Scientist: A phenylalanine on a target helix sits among the residues this nanobody touches. The target is a DUF5615 domain-containing protein from Gammaproteobacteria: MKLLLDENLSPRLPALLGDLYPGSQQVEQAGLRGATDSVVWEYAKSGGYVLVSKDNDFRQRSFQYGAPPKVVWLSVGNGGTSLILRLLRASRDEIEAFVAMPEAALLILSARPSHDANQG

The starting nanobody, numbered sequentially rather than by an antibody scheme, is: QVQLVESGGGLVQAGGSLRLSCAASGFDFGVWRMEWYRQAPGKEREGVARISKDGHGTRYADSVKGRFTISRDNAKNTVYLQMNSLKPEDTAVYYCNVLVPVTSGIKALYWGQGTQVTVSA

Co-folded model of the target and the binder:
């Protein structure tokens, strides 16, 4: 599975993830510097990418449009590239299972687990 | 494995009523918020209603307020959507969803396969 990393994520990540996520790109590498979220969304959809972002718009679009594209949304606060790299590497099996599930459209990764999240 | 199965859709005349059910399994249903969405042909999915884990916090889209009621039965792991005074504009596939943990620090949003509601003039 290949990732499309949003513009707010480091352009170094595709190379650092190439062993686990071959064919991944960051939006600038895809020629999408300055593109609207709609253009990025449609690029991920048509190219068969899993869209990785910490932007609320892509989380909201996942609710509005469903998959494709599948979205991995990062709940990382001010966490830097090293944290994001570790999360994506550590979550490889979970992301693979998520991609294989037709019913799942959005995966949320957090730097720190919380049992209270989304309890009504 | 998380599963959501919608049922109760069908063809109904305008002004009629339907009750949708969403049977849930594979997660601890009683501790998570549940939501209904719908998608009309050629349109985006839109939120219809949501209900808190205890059943007391509800929220509705403006287009359905006063006509639709969301409820849940935590003993049966089922969320319901009572739809009254149906209009042709309510024609859509109706989906339930839930956002639940997969493991520590990871959550996934799951959708049912949907149930078709068709409201004839």
């Amino acid at each position: 599975m290949k990732l499309l990393l949003d513009e707010n994520l480091s352009p170094r990540l595709p190379a650092l993830l190439g062993d686990l996520y071959p064919g991944s790109q960051q939006v600038e590498q895809a020629g999408l510097r300055g593109a609207t979220d709609s253009v990025v969304w449609e690029y991920a959809k048509s190219g068969g990418y899993v869209l990785v972002s910490k932007d609320n718009d892509f989380r909201q679009r996942s609710f509005q449009y469903g998959a494709p594209p599948k979205v991995v949304w990062l709940s990382v606060g001010n966490g830097g590239t090293s944290l994001i790299l570790r999360l994506l590497r550590a979550s490889r099996d979970e992301i693979e299972a998520f991609v294989a599930m037709p019913e799942a459209a959005l995966l949320i990764l957090s730097a720190r687990p919380s049992h209270d999240a989304n309890q009504g | 494995q998380v599963q959501l199965v919608e049922s109760g859709g069908g063809l109904v005349q305008a002004g009629g009523s339907l009750r949708l059910s969403c049977a849930a399994s594979g997660f601890d249903f009683g501790v998570w918020r549940m939501e209904w969405y719908r998608q009309a042909p050629g349109k985006e999915r839109e939120g219809v209603a949501r209900i808190s884990k205890d059943g007391h916090g509800t929220r509705y889209a403006d287009s359905v307020k006063g006509r639709f009621t969301i409820s849940r039965d935590n003993a049966k792991n089922t969320v319901y959507l009572q739809m009254n005074s149906l209009k042709p504009e309510d024609t859509a596939v109706y989906y339930c969803n839930v956002l639940v943990p997969v493991t520590s620090g990871i959550k996934a949003l799951y959708w049912g396969q949907g149930t078709q509601v068709t409201v004839s003039a």

How do they meet?

Colleague: That residue, Phe63, contacts the binder's Tyr37, Leu109 and Trp111. The binder's CDR3 loop pairs backbone to backbone with the target strand from Ala105 to Ser110. Every structure and binding effect here is a computed prediction, not a measurement.

Scientist: What does Ala108Pro/Leu109His in CDR3 do?

Colleague: It ranks far lower, with no reliable pose. Binder Ala108 only grazed the strand, while Leu109 hydrogen-bonded to it and packed against target Phe63 and Leu106. Proline may distort the pairing, or histidine may be too polar. The starting design remains the incumbent.

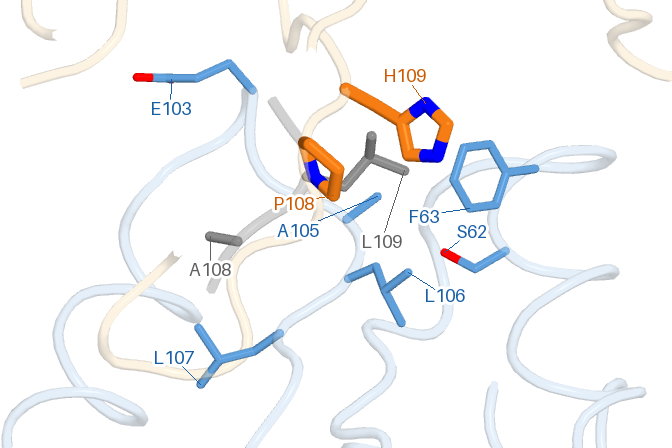
Ala108Pro/Leu109His overlaid on the earlier pose near target Phe63, Leu106 and Leu107, with old side chains gray, new ones orange and target residues blue. Throughout, dashed lines are the polar contacts of just the one model drawn; only those that persist from model to model count as bonds in the text.

Scientist: And Gly105Phe, in the same loop?

Colleague: It ranks higher and becomes the incumbent. Glycine offered only a backbone bond to target Ser110. Phenylalanine keeps that and lays its ring against Ala111, Arg112 and Pro113, plausibly covering unused surface. Binder Arg33 and Ser104 also gain hydrogen bonds to target Gln119 and Ser114.

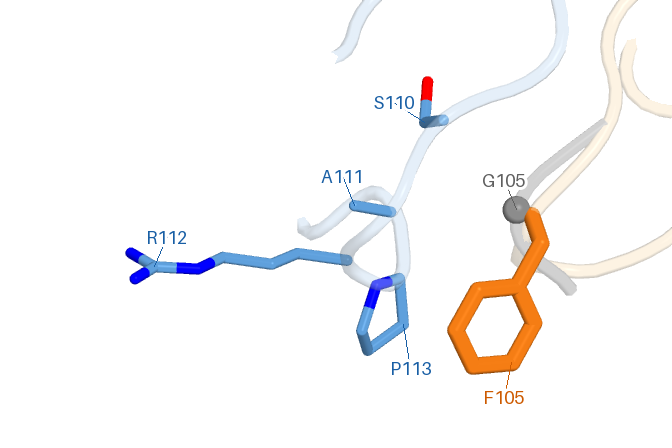
Gly105Phe beside target Ser110, Ala111, Arg112 and Pro113.

Scientist: What about Ile106Pro next door?

Colleague: That is predicted to be strongly deleterious. Proline touches target Glu94, Leu107 and Leu109 as isoleucine did, but binder Phe105 picks up different neighbours and the bonds from Arg33 and Ser104 disappear. The rigid ring probably reshapes the loop.

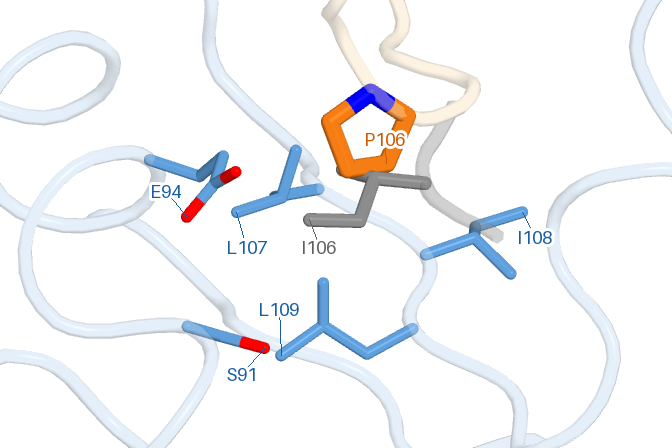
Ile106Pro near target Glu94, Leu107 and Leu109.

Scientist: How does Leu99Phe, earlier in CDR3, fare?

Colleague: It ranks lower. Leucine rested against target Ile108, and phenylalanine also reaches Phe63 and Leu106, but binder Arg33 loses its bond to target Gln119. The added bulk may displace the target's tail.

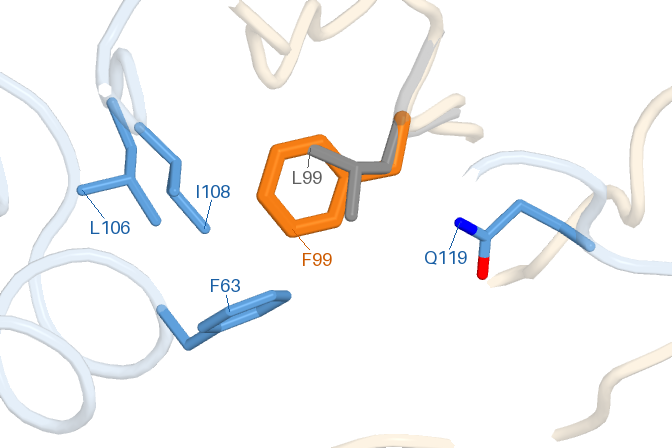
Leu99Phe with target Phe63, Leu106, Ile108 and Gln119.

Scientist: And Ser104Ile?

Colleague: The mutation is predicted to be deleterious. Isoleucine retains serine's backbone bond to target Ser114 and adds contact with Pro113, yet binder Arg33 again lets go of the tail. A small side chain may suit this stretch better.

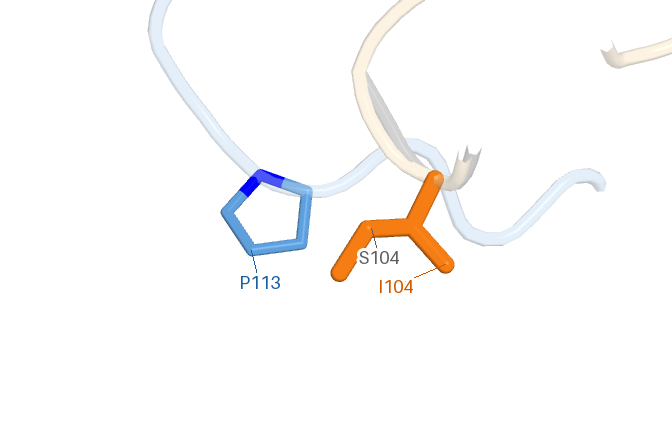
Ser104Ile beside target Pro113.

Scientist: What happens with Val102Pro/Ser104Thr?

Colleague: This variant ranks much lower and has no dependable pose. Binder Val102 lay against target Glu94, and Ser104 bonded to Ser114. Both replacements restrict the backbone, which could disturb the loop, but their effects can't be separated.

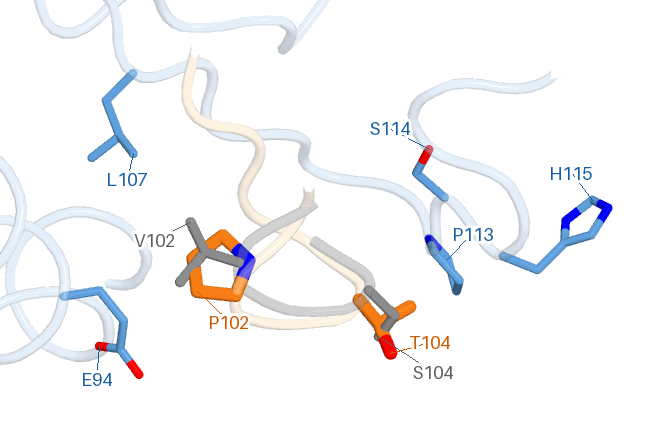
Val102Pro/Ser104Thr near target Glu94, Pro113 and Ser114.

Scientist: What of Ala108Val?

Colleague: It is predicted to be strongly beneficial and becomes the incumbent. Alanine hardly reached target Leu106 and Leu107, whereas valine nestles against Phe98, Ala104 and Leu107. It likely fills a hydrophobic hollow, and its branched shape favors a strand conformation.

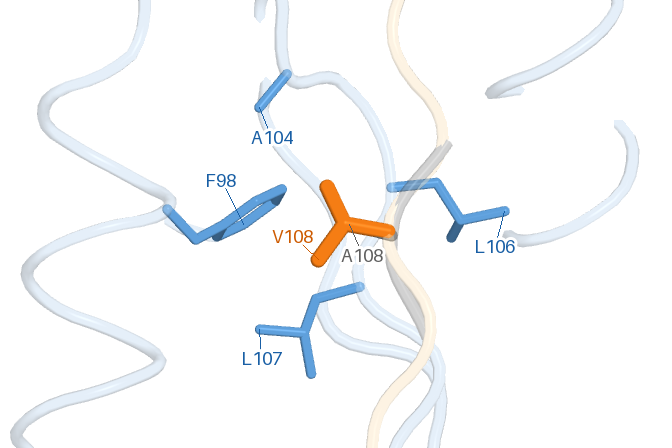
Ala108Val among target Phe98, Ala104, Leu106 and Leu107.

Scientist: And Pro101Arg/Lys107Gln, both in CDR3?

Colleague: The pair ranks higher, and both mutations join the incumbent. Proline had no lasting target contact, while arginine lies along Ser114 and His115 and hydrogen-bonds to the backbone of Asp116. Glutamine keeps lysine's backbone bond to target Ile108. The new contacts are arginine's, but neither mutation is assessed alone.

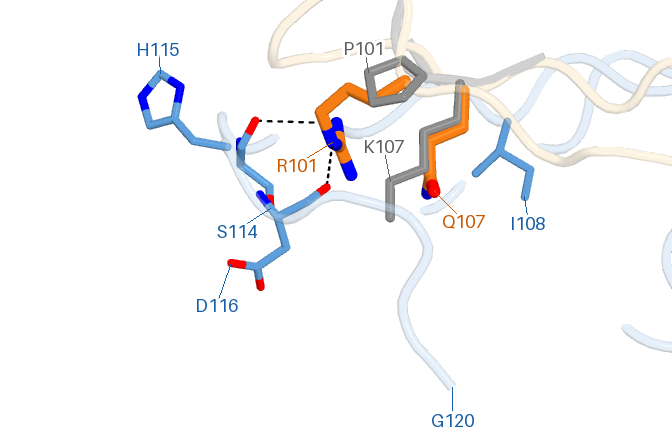
Pro101Arg/Lys107Gln with target Ile108, Ser114, His115 and Asp116.

Scientist: What does Phe105Tyr do?

Colleague: It is predicted to be neutral, so phenylalanine stays. Tyrosine makes the same backbone bond to target Ser110 and covers Ala111, Arg112 and Pro113 too. Its hydroxyl appears to add nothing.

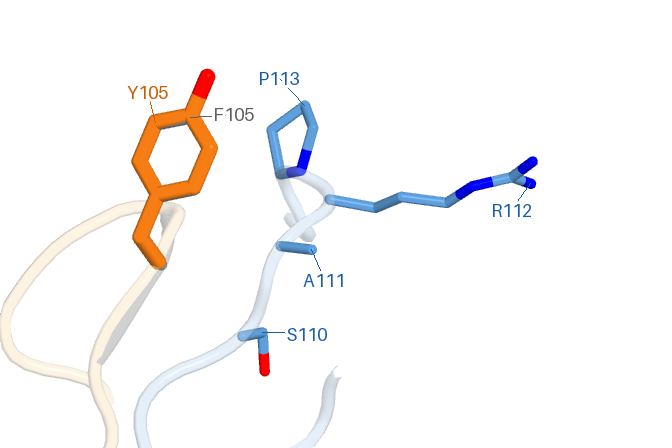
Phe105Tyr beside target Ser110, Ala111, Arg112 and Pro113.

Scientist: How about Leu99Lys/Ser104Phe?

Colleague: That ranks far lower. In the incumbent, Leu99 makes a backbone bond to target Asn118, but lysine merely brushes Ile108. Phenylalanine keeps serine's contact with target Pro113 and loses the Ser114 bond, while binder Arg101 and Phe105 shed some packing. Either the charge or the bulk could unsettle the tail.

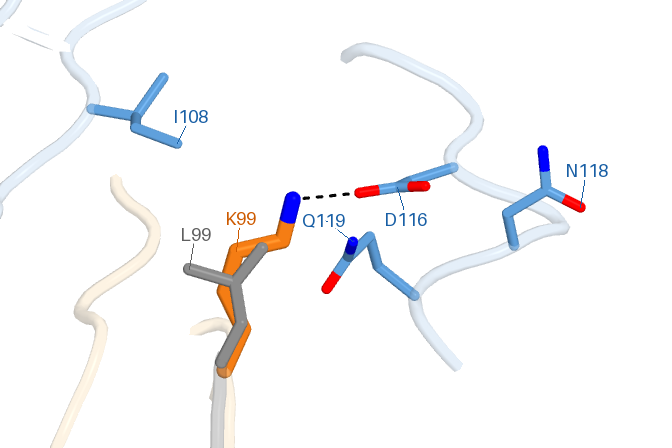
Leu99Lys near target Ile108, Asp116, Asn118 and Gln119.

Scientist: And Asn97Tyr/Gln107Tyr?

Colleague: Together they are predicted to be strongly deleterious. At the base of CDR3, tyrosine presses on target Phe63, which asparagine only skimmed. Binder Tyr107 keeps the backbone bond to target Ile108 and adds packing there. These contacts don't explain the drop.

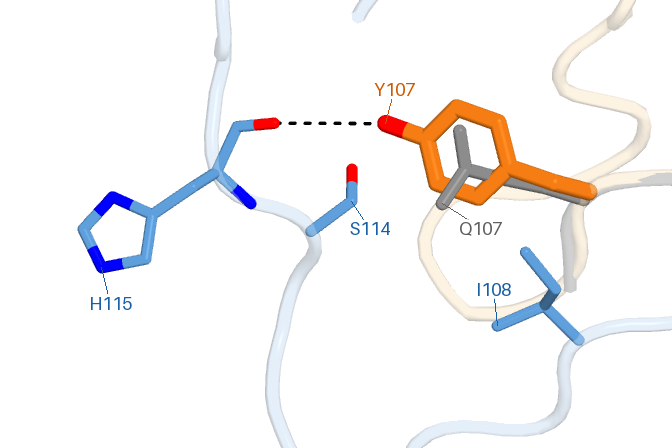
Gln107Tyr near target Ile108, Ser114 and His115.

Scientist: What about Leu109Phe?

Colleague: It ranks well below the incumbent, a large drop. The ring preserves leucine's backbone bonds and its contacts with target Phe63 and Leu106, and also reaches Ile108. No lost contact accounts for this, though the space may fit leucine's shape more closely.

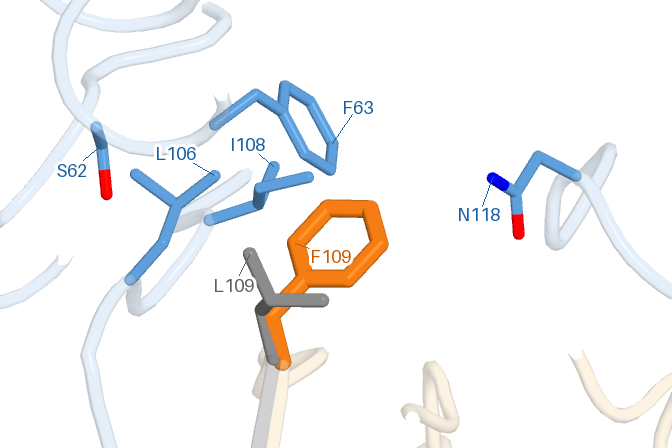
Leu109Phe among target Phe63, Leu106 and Ile108.

Scientist: How does Gly30Ser/Phe105Tyr compare?

Colleague: It is predicted to be neutral, leaving the incumbent in place. Binder position 30, in CDR1, makes no persistent target contact as either residue. Tyrosine again reproduces phenylalanine's contacts from target Ser110 to Pro113.

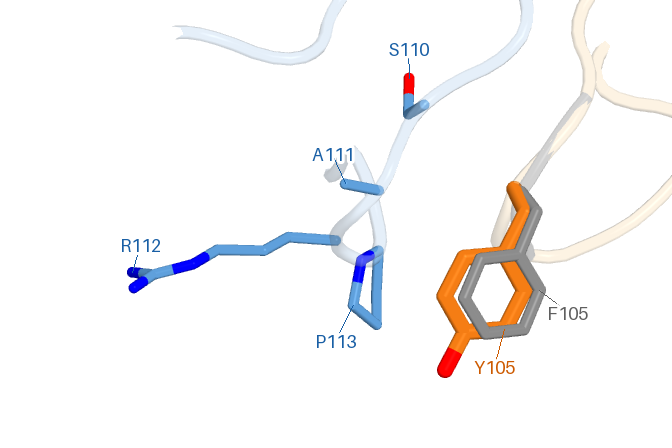
Phe105Tyr with target residues Ser110 to Pro113.

Scientist: And Asn97Ser/Phe105Tyr?

Colleague: This one ranks lower. Tyrosine's contacts are unchanged, while serine gives up asparagine's faint touch on target Phe63. Since Phe105Tyr alone is neutral, Asn97Ser is the likely cause, perhaps through weaker support for the loop's base.

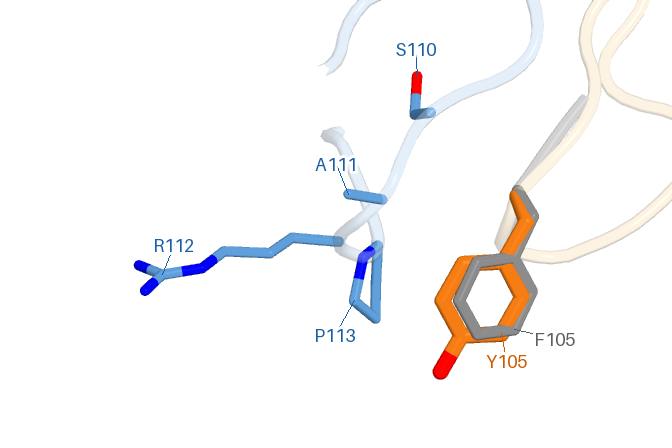
Phe105Tyr against target Ser110, Ala111, Arg112 and Pro113.

Scientist: What does Gln107Ser/Leu109Pro do?

Colleague: It ranks far lower. Serine keeps the backbone bond to target Ile108. Proline, lacking an amide hydrogen, loses leucine's bonds to target Ala105 and Leu106, and also leaves Phe63. Binder framework residues Glu44 and Arg45 shift from target Gln64 toward Gln60. Broken strand pairing is a plausible cause.

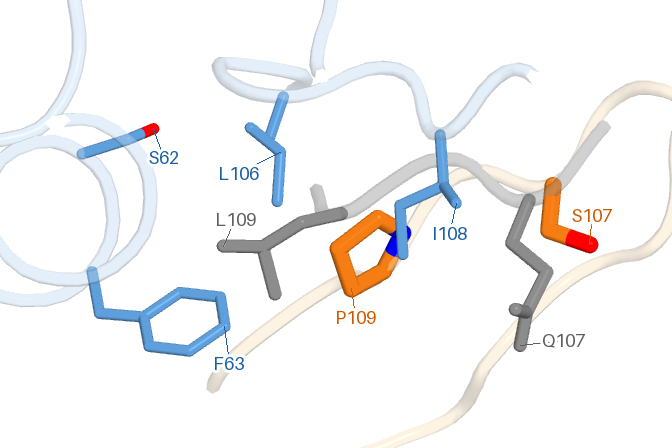
Gln107Ser/Leu109Pro near target Phe63, Leu106 and Ile108.

Scientist: And Leu99Asp/Leu109Arg?

Colleague: The variant is predicted to be severely deleterious, and its pose is uncertain. Binder Leu99 bonded to target Asn118, and Leu109 sat against Phe63 and Leu106. Placing charges beside this hydrophobic surface is probably costly, though neither mutation is isolated.

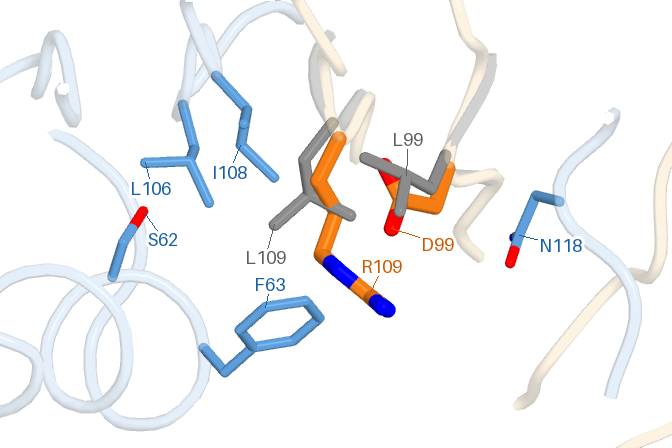
Leu99Asp/Leu109Arg overlaid on the earlier pose near target Phe63, Leu106, Ile108 and Asn118.

Scientist: What about Leu109Asp?

Colleague: It ranks much lower. Aspartate keeps the strand pairing, adds hydrogen bonds to the backbone of target Ala105 and Leu106, and still touches Leu106, but loses Phe63. Those bonds apparently can't repay the lost packing and the cost of shielding a charge from water.

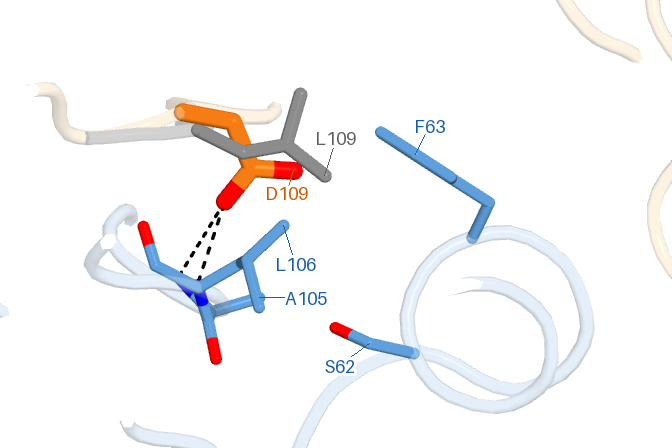
Leu109Asp near target Phe63, Ala105 and Leu106.

Scientist: And Ile106Trp?

Colleague: It is predicted to be deleterious. Tryptophan meets target Glu94, Leu107 and Leu109 just as isoleucine does. Binder Arg101 and Gln107 gain some packing, but Val108 loses its contact with target Leu107, suggesting that the large ring pushes the strands out of their close fit.

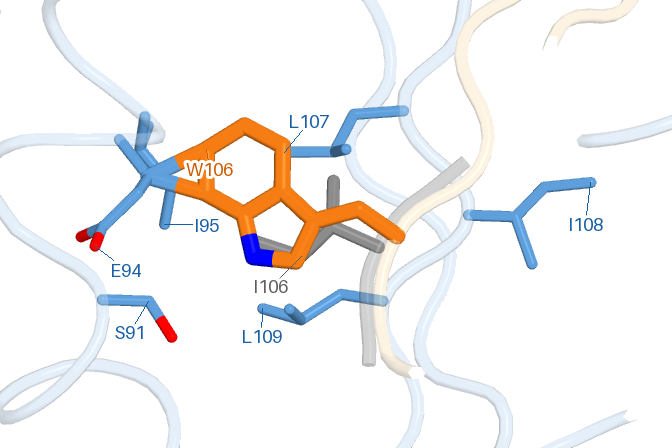
Ile106Trp near target Glu94, Leu107 and Leu109.

Scientist: Which design comes out best?

Colleague: The one carrying Pro101Arg/Gly105Phe/Lys107Gln/Ala108Val, which ranks far higher than the start and has a confidently predicted interface: QVQLVESGGGLVQAGGSLRLSCAASGFDFGVWRMEWYRQAPGKEREGVARISKDGHGTRYADSVKGRFTISRDNAKNTVYLQMNSLKPEDTAVYYCNVLVRVTSFIQVLYWGQGTQVTVSA

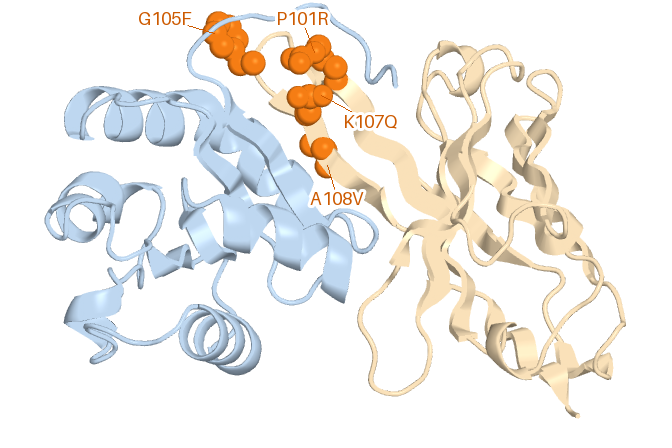
The final complex, with the target pale blue, the binder pale orange and side chains that differ from the start as orange spheres.

Scientist: So what does this target want from a binder?

Colleague: The predictions favor a CDR3 that pairs with the target's strand through the backbone of binder positions 105, 107 and 109, with closely fitted hydrophobic side chains along it. That means Leu109 against target Phe63 and Leu106, Val108 against Phe98, Ala104 and Leu107, and Ile106 against Glu94, Leu107 and Leu109. Binder position 105 suits phenylalanine or tyrosine over target Ala111 to Pro113.

Toward the target's tail, they favor binder Leu99, a small Ser104, and Arg101, the last supported only together with Gln107. Binder Asn97 is best kept. They disfavor proline in the paired strand, charge at binder position 109, and extra bulk at 99, 104, 106 or 109, even where it adds contacts.